Design review of a minibinder against a Shewanella DNA damage-inducible protein

The target was the Shewanella protein annotated as "DNA damage-inducible gene in SOS regulon, dependent on cyclic AMP and H-NS", or possibly one domain of it. The site was a largely helical surface with a short connecting loop.

Target sequence: MAVITQFVVVRDGVEKMTFTSKKEADAYDKMLDIADSLIPFIDNAECGLDEATTEKLAFYFATHKDDLSSLLKGTSPNVATAPVKKAARKAAEND

Starting binder, 65 residues: SSEVYERLRRRAREEFGDELSEETIDEAARFLVRLAAELGLDGNSPGLIRAFIEIFRFIMRELLS

The two are predicted to dock like this:
């Protein structure tokens, strides 16, 4: 007999995706939050796109946000490589 | 495809040339060409190009702020 644990991501009463890992379910849920934020942003830009296209764009960018962020961060490769300050004492403030 | 790439690169340079290197603009344009093809969208659409620029601006504000 097999016991299966499932994590179901639900939005507005609709089951979106089922995972066997809570970590994966949480990541997917956060991705949906980003997509939800992008939709009104795109709509307010009055791009002349229909609703279906706007939703496709929002979902795609939210899904690939990490890849896109890594791409854009590559614009400042050696600017922030200054040495880390090492003036930290041991965390002994418990005393 | 190559015409879409050139239009996207030119538009991105106009909008982000002071903030992004030419290498990054080139990579961004290549990403958008692939995106348009994967979604079955017309990459030459002015509305789609405008949407790309606004999405990039949104993401850059989160990355740079």
């Amino acid at each position: 007999m097999a016991v299966i644990t499932q994590f179901v991501v639900v939005r507005d009463g609709v089951e979106k995706m089922t995972f066997t890992s809570k970590k994966e379910a949480d990541a997917y849920d956060k991705m949906l939050d980003i997509a939800d934020s992008l939709i009104p942003f795109i709509d307010n830009a009055e791009c002349g796109l229909d609703e279906a296209t706007t939703e496709k764009l929002a979902f795609y960018f939210a899904t690939h946000k990490d890849d896109l962020s890594s791409l854009l961060k590559g614009t400042s490769p050696n600017v922030a490589t200054a040495p880390v300050k090492k003036a930290a004492r041991k965390a002994a403030e418990n005393d | 495809s190559s015409e879409v790439y050139e239009r996207l690169r030119r538009r991105a340079r106009e909008e982000f040339g002071d903030e992004l290197s030419e290498e990054t603009i080139d990579e961004a344009a290549r990403f958008l060409v692939r995106l348009a093809a994967e979604l079955g969208l017309d990459g030459n659409s002015p509305g789609l190009i405008r949407a790309f620029i606004e999405i990039f601006r949104f993401i850059m504000r989160e990355l740079l702020s």

All structures and binding effects here were computed from modelled interfaces rather than measured. Each variant was compared with its parent sequence, the best design up to that point. The starting binder had no reliable placement on the target.

Variant 1. E27A in binder helix 2 and L48V in helix 3 changed residues whose contacts were undefined. The predicted verdict was reduced binding. The variant also lacked a reliable placement, leaving the result unexplained, and was dropped.

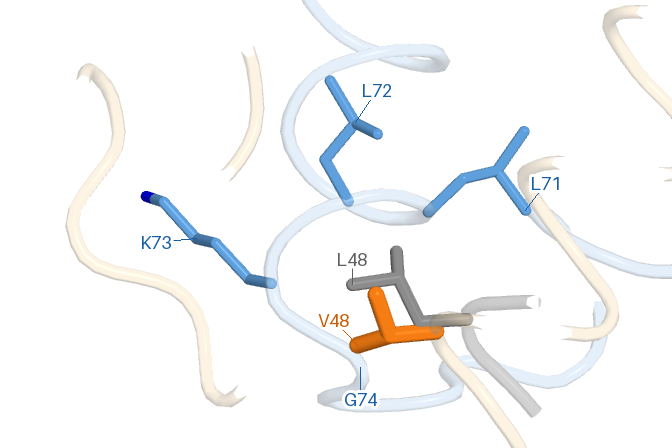
L48V near target Leu71 and Leu72, with the parent overlaid on the variant's pose (old side chain gray, new orange, target residues blue). In every panel, a dashed line is a polar contact in that particular model; the text goes by what most predictions agree on, which may be fewer bonds.

Variant 2. L41V shortened a binder loop residue, again without assignable contacts. The model indicated impaired binding. No dependable pose emerged to show why, and the parent sequence stayed.

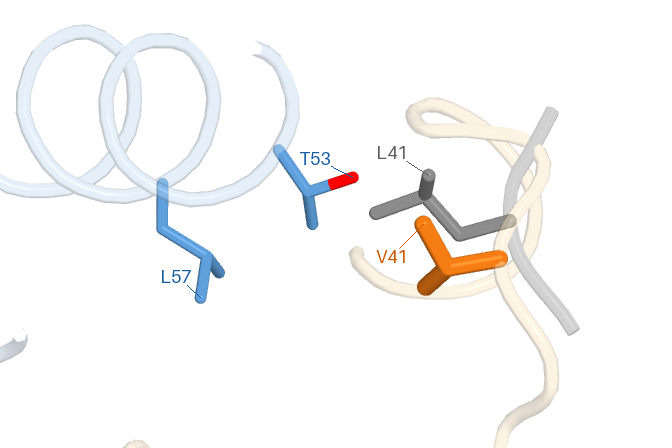
L41V beside target Thr53 and Leu57.

Variant 3. I55M replaced a helix 3 isoleucine with no established partners. Interaction with the target was expected to be about unaffected. Met55 lay against target Ile42, Leu57 and Phe61, a plausible hydrophobic match, but was not kept.

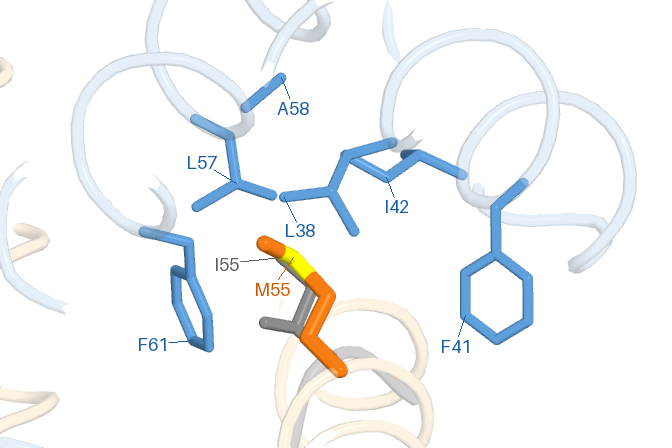
I55M among target Ile42, Leu57 and Phe61.

Variant 4. L35S put a small polar side chain in helix 2, where the leucine's contacts were unresolved. In the model, it appeared to boost binding greatly. Ser35 packed against target Tyr60 and hydrogen-bonded to it, which probably helped fix the binder's orientation. L35S was carried forward.

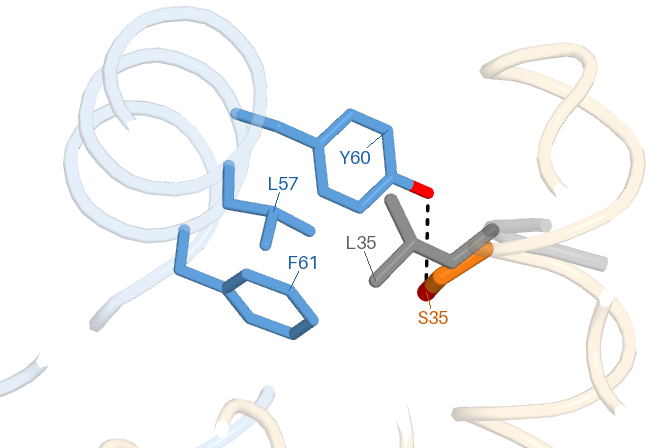
L35S beside target Leu57, Tyr60 and Phe61.

Variant 5. L39F and F52W enlarged residues resting on target Tyr60 and Phe61, respectively. Binding was predicted to be far weaker than for the parent sequence, which stayed. The binder lost its defined pose, perhaps because one or both larger side chains crowded the target's rings.

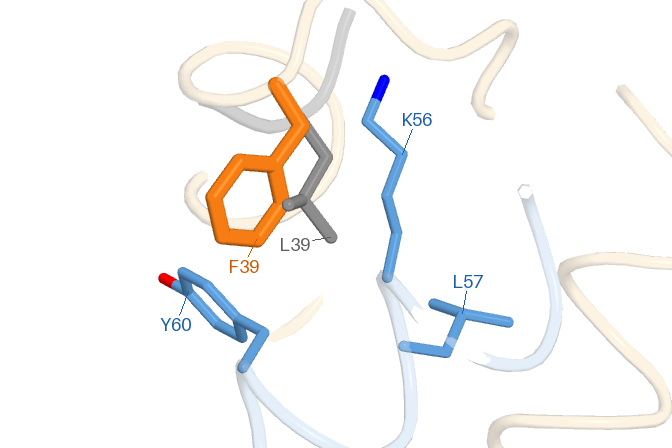
L39F near target Lys56, Leu57 and Tyr60, overlaid on the parent's pose.

Variant 6. L48P, R61K and L64K altered helix 3. Binder Leu48 had touched target Leu57, Arg61 had no stable partner, and Leu64 had met target Ser69, Leu72 and Lys73. Together the mutations reduced predicted binding and were dropped. Pro48 met target Leu49, while neither lysine held a contact. Lost leucine packing or proline's effect on the helix could have been responsible.

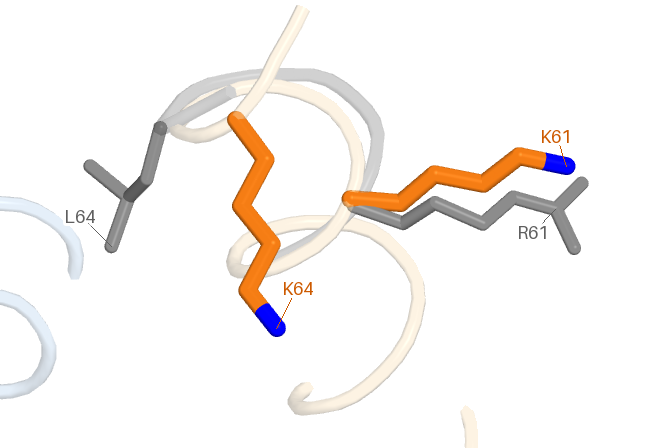
L64K and R61K, with the parent overlaid on the variant's pose and no target residue near enough to draw.

Variant 7. E27R and I59F came together. Binder Glu27 had touched target Leu71 and hydrogen-bonded to Ser76, while Ile59 had contacted target Ser69 and Leu72. The computed verdict was improved binding. Arg27 kept only the Leu71 contact, and Phe59 lay against target Leu38, Lys65 and Leu68. The ring may have filled that patch better, although neither mutation was tested alone. Both were carried forward.

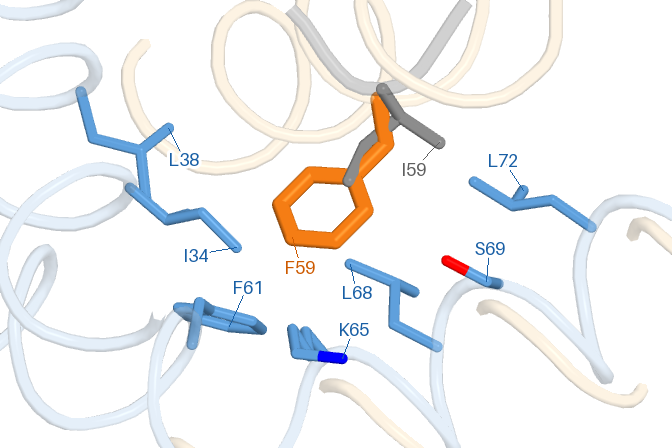
I59F among target Leu38, Lys65, Leu68 and Leu72.

Variant 8. G47N changed a helix 3 glycine grazing target Cys47 and Leu49, and F59L removed the ring against target Leu38, Lys65 and Leu68. The model indicated severely impaired binding, and both were dropped. Asn47 met target Cys47 and Gly48, and Leu59 touched only target Phe61. Reduced packing at position 59 may have contributed, as may the loss of hydrogen bonds from binder Ser35 and Arg50.

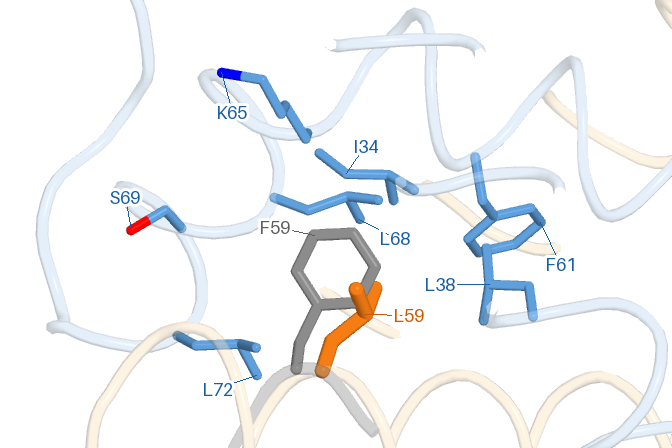
F59L among target Leu38, Phe61, Lys65 and Leu68.

Variant 9. G47Q alone replaced the same lightly contacting glycine. Interaction was predicted to be essentially unaffected, so the parent sequence stayed. Gln47 covered target Cys47, Gly48 and Leu49, but contacts lost by binder Thr24 and Leu64 may have offset that gain.

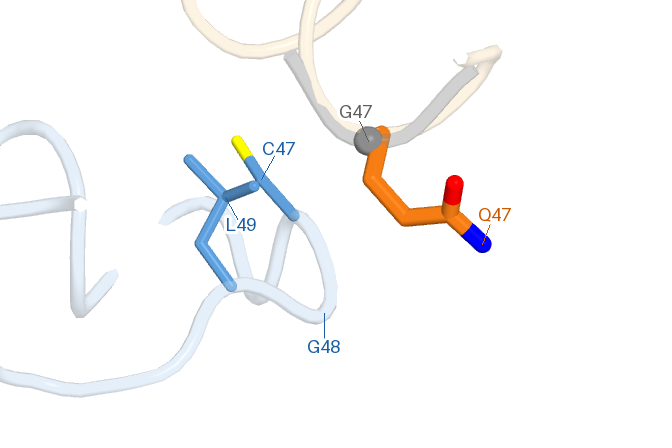
G47Q beside target Cys47, Gly48 and Leu49.

Variant 10. F52N, F56L and F59D removed three helix 3 rings that together touched target Leu38, Phe61, Lys65 and Leu68. They appeared to compromise modelled binding severely and were discarded. No reliable pose remained, plausibly because smaller side chains, two of them polar or charged, matched this hydrophobic surface poorly.

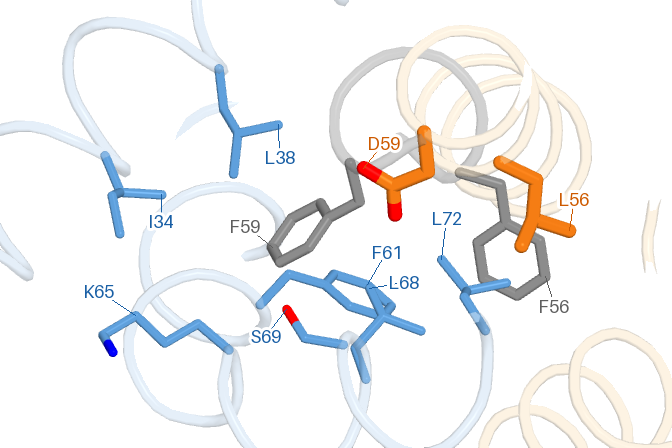
F59D and F56L near target Leu38, Lys65 and Leu68, overlaid on the parent's pose.

Variant 11. S35L restored leucine where serine had hydrogen-bonded to target Tyr60. The variant was expected to bind more weakly than the parent sequence and was dropped. Leu35 packed against target Tyr60 and Phe61 but could not form that bond, and binder Leu39 lost its backbone hydrogen bond to target Lys56. Extra packing apparently did not replace these polar anchors.

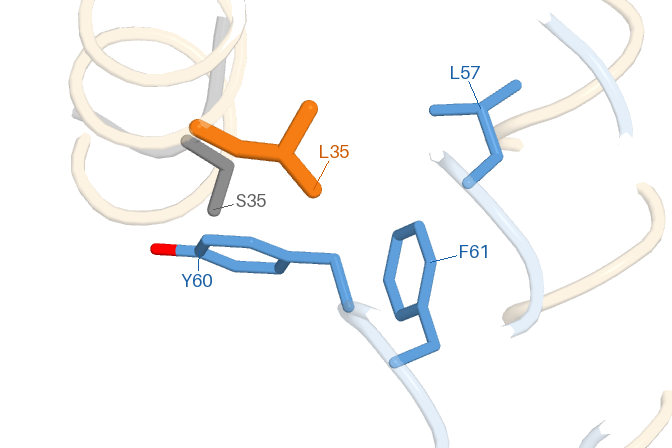
S35L beside target Tyr60 and Phe61.

Variant 12. S35I and F59V replaced the serine bonded to target Tyr60 and the ring against target Leu38, Lys65 and Leu68. The pair sharply reduced predicted binding and was dropped. Placement became uncertain, perhaps through loss of the hydroxyl, the ring or both.

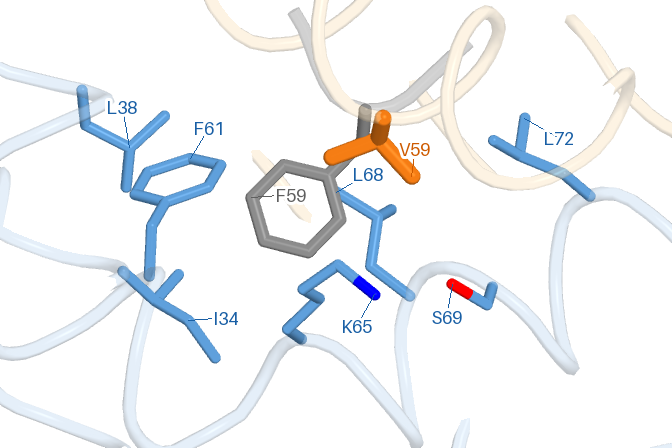
F59V among target Leu38, Lys65 and Leu68.

Variant 13. F31V shrank a helix 2 residue touching target Phe61, Leu68 and Leu71, while A51L enlarged a helix 3 residue against target Cys47. The predicted verdict was greatly reduced binding, and neither was kept. The binder could not be placed reliably, possibly because of a cavity at position 31 or crowding at 51.

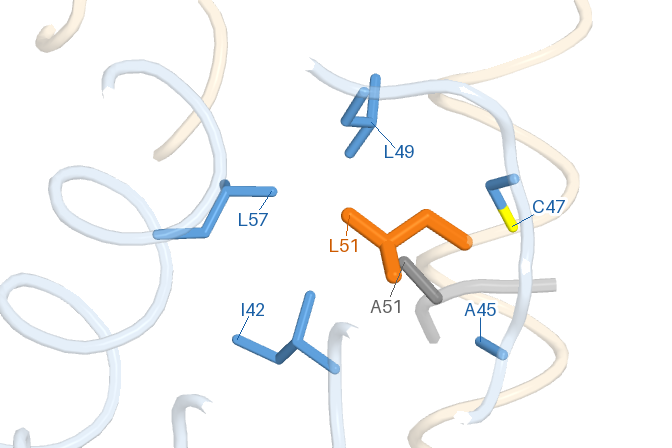
A51L near target Ile42, Cys47 and Leu49.

Variant 14. F58T replaced a helix 3 ring lying on target Ser37, Leu38 and Phe41. The model indicated strongly impaired binding, so the parent sequence stayed. Thr58 still reached the last two, but probably buried much less of their hydrophobic surface.

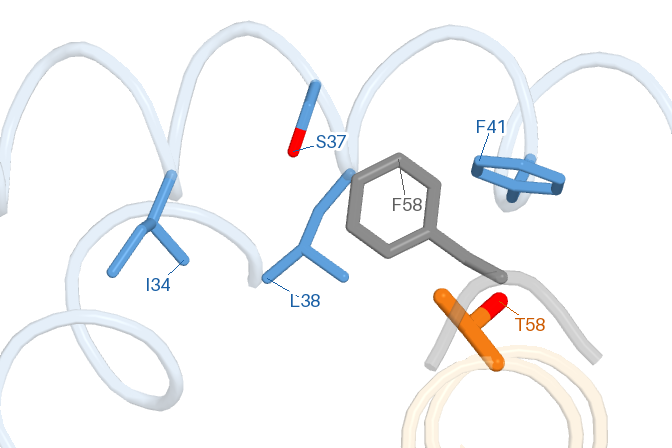
F58T beside target Ser37, Leu38 and Phe41.

Variant 15. G47Q, L48I and R61Y changed the glycine grazing the target loop, the leucine on target Leu57 and an arginine without a lasting contact. Interaction was predicted to be favoured, and all three were carried forward. Gln47 covered target Cys47 through Leu49, Ile48 brushed target Leu49 and Thr53, and Tyr61 found no stable partner. Elsewhere, binder Ile55 gained target Leu57 and Met60 gained target Leu72. G47Q alone had been neutral, suggesting that another mutation or the combination mattered, but the contacts did not settle which.

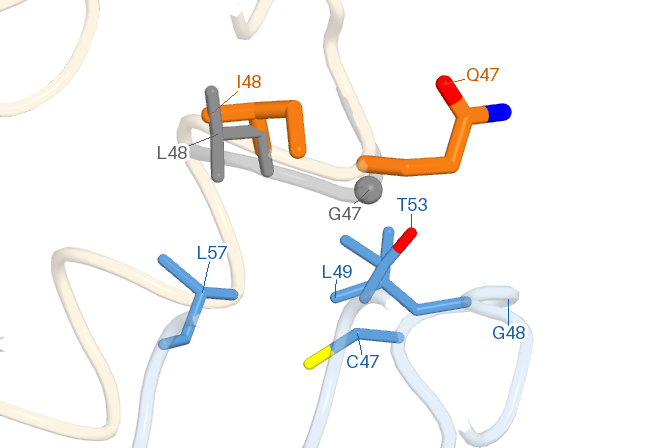
G47Q and L48I near target Cys47, Leu49, Thr53 and Leu57.

Variant 16. I55N changed a residue surrounded by target Leu38, Ile42, Leu57 and Phe61. It appeared to compromise computed binding severely and was discarded. The pose became unreliable, probably because burying an amide among nonpolar side chains was costly.

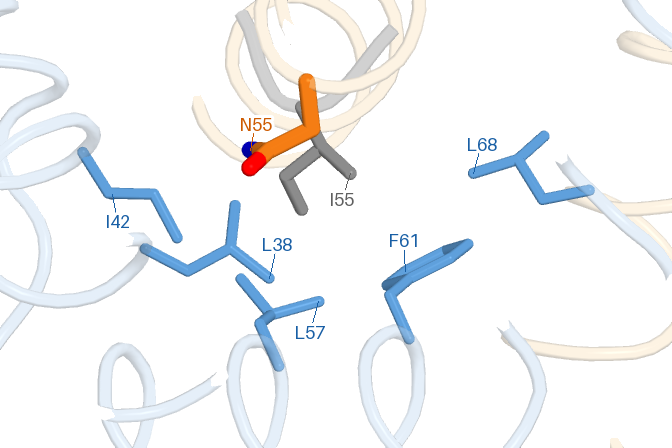
I55N among target Leu38, Ile42, Leu57 and Phe61, overlaid on the parent's pose.

Variant 17. T24V, F52L and L63F came together. Binder Thr24 had grazed target Leu71 and Leu72, Phe52 had touched target Leu57 and Phe61, and Leu63 had met target Ile34. Predicted binding was on par with the parent sequence, which stayed. Val24 remained peripheral, Leu52 kept only Phe61, and Phe63 reached target Leu68, Ser69 and Leu72. Gains and losses may have cancelled.

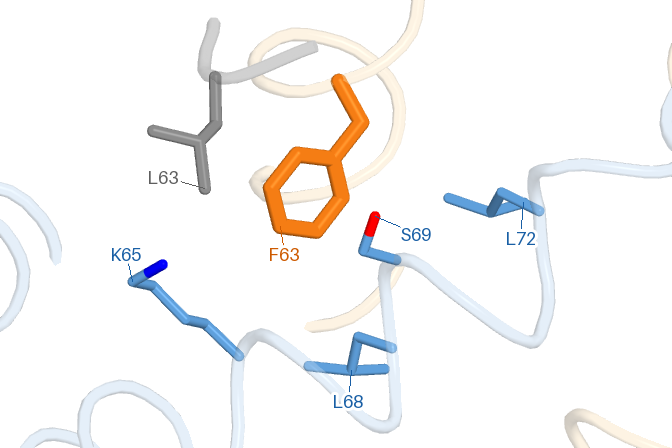
L63F near target Leu68, Ser69 and Leu72, with the parent overlaid on the variant's pose.

Variant 18. E38K, Q47G and F59M replaced a helix 2 glutamate hydrogen-bonded to target Tyr60, the glutamine on the target loop, and the ring now against target Phe61, Lys65 and Leu68. They reduced predicted binding and were dropped. Lys38 touched Tyr60 without bonding, Gly47 only skimmed the loop, and Met59 lost Phe61. Any of these losses could have contributed.

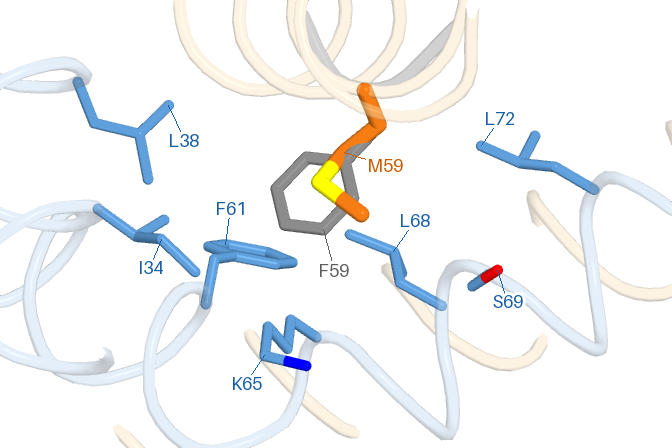
F59M among target Phe61, Lys65 and Leu68.

Variant 19. R50T, M60W and L64T altered helix 3. Binder Arg50 had hydrogen-bonded to the target's Ala45 backbone and touched Cys47, Met60 had met target Leu72, and Leu64 had met target Ser69 and Leu72. The computed verdict was reduced binding, and none was kept. Thr50 retained only Cys47, Trp60 added target Thr75, and Thr64 disengaged. The lost bond and leucine packing may have outweighed the added contact.

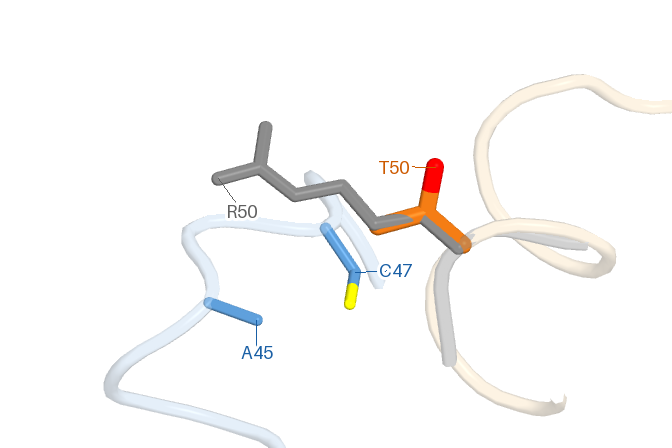
R50T near target Ala45 and Cys47, with the parent overlaid on the variant's pose.

The best design was variant 15, carrying E27R, L35S, G47Q, L48I, I59F and R61Y. Its interface was confidently modelled, and its predicted binding was far better than the starting binder's.

Final sequence: SSEVYERLRRRAREEFGDELSEETIDRAARFLVRSAAELGLDGNSPQIIRAFIEIFRFFMYELLS

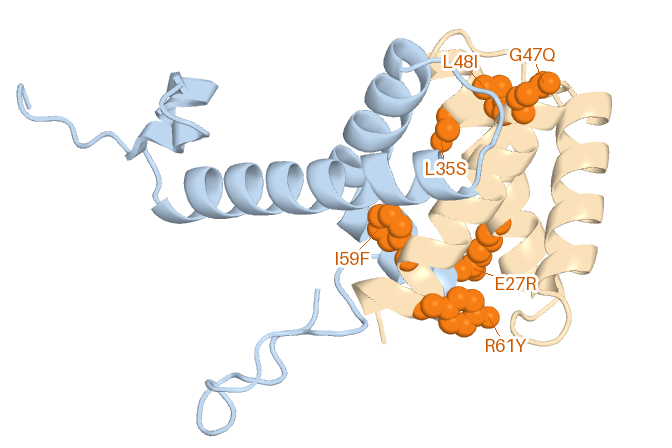
The final complex, with the target pale blue, the binder pale orange and side chains that differ from the start as orange spheres.

Overall, the predictions favoured a hydrophobic face on binder helix 3, set against target Leu38, Phe41, Ile42, Leu57, Phe61 and Leu68. Single mutations supported a nonpolar residue at binder position 55, either isoleucine or methionine, and phenylalanine at 58. Support for binder Phe59, Phe31, Leu64 and a small residue at 51 came only from combined mutations. On helix 2, the predictions favoured Ser35 hydrogen-bonding to target Tyr60, with bonds from binder Glu38 and, on helix 3, Arg50 as plausible additional anchors. They disfavoured the polar replacements at 55 and 58, leucine at 35, stripping several rings from helix 3, and enlarging positions 39 and 52 together.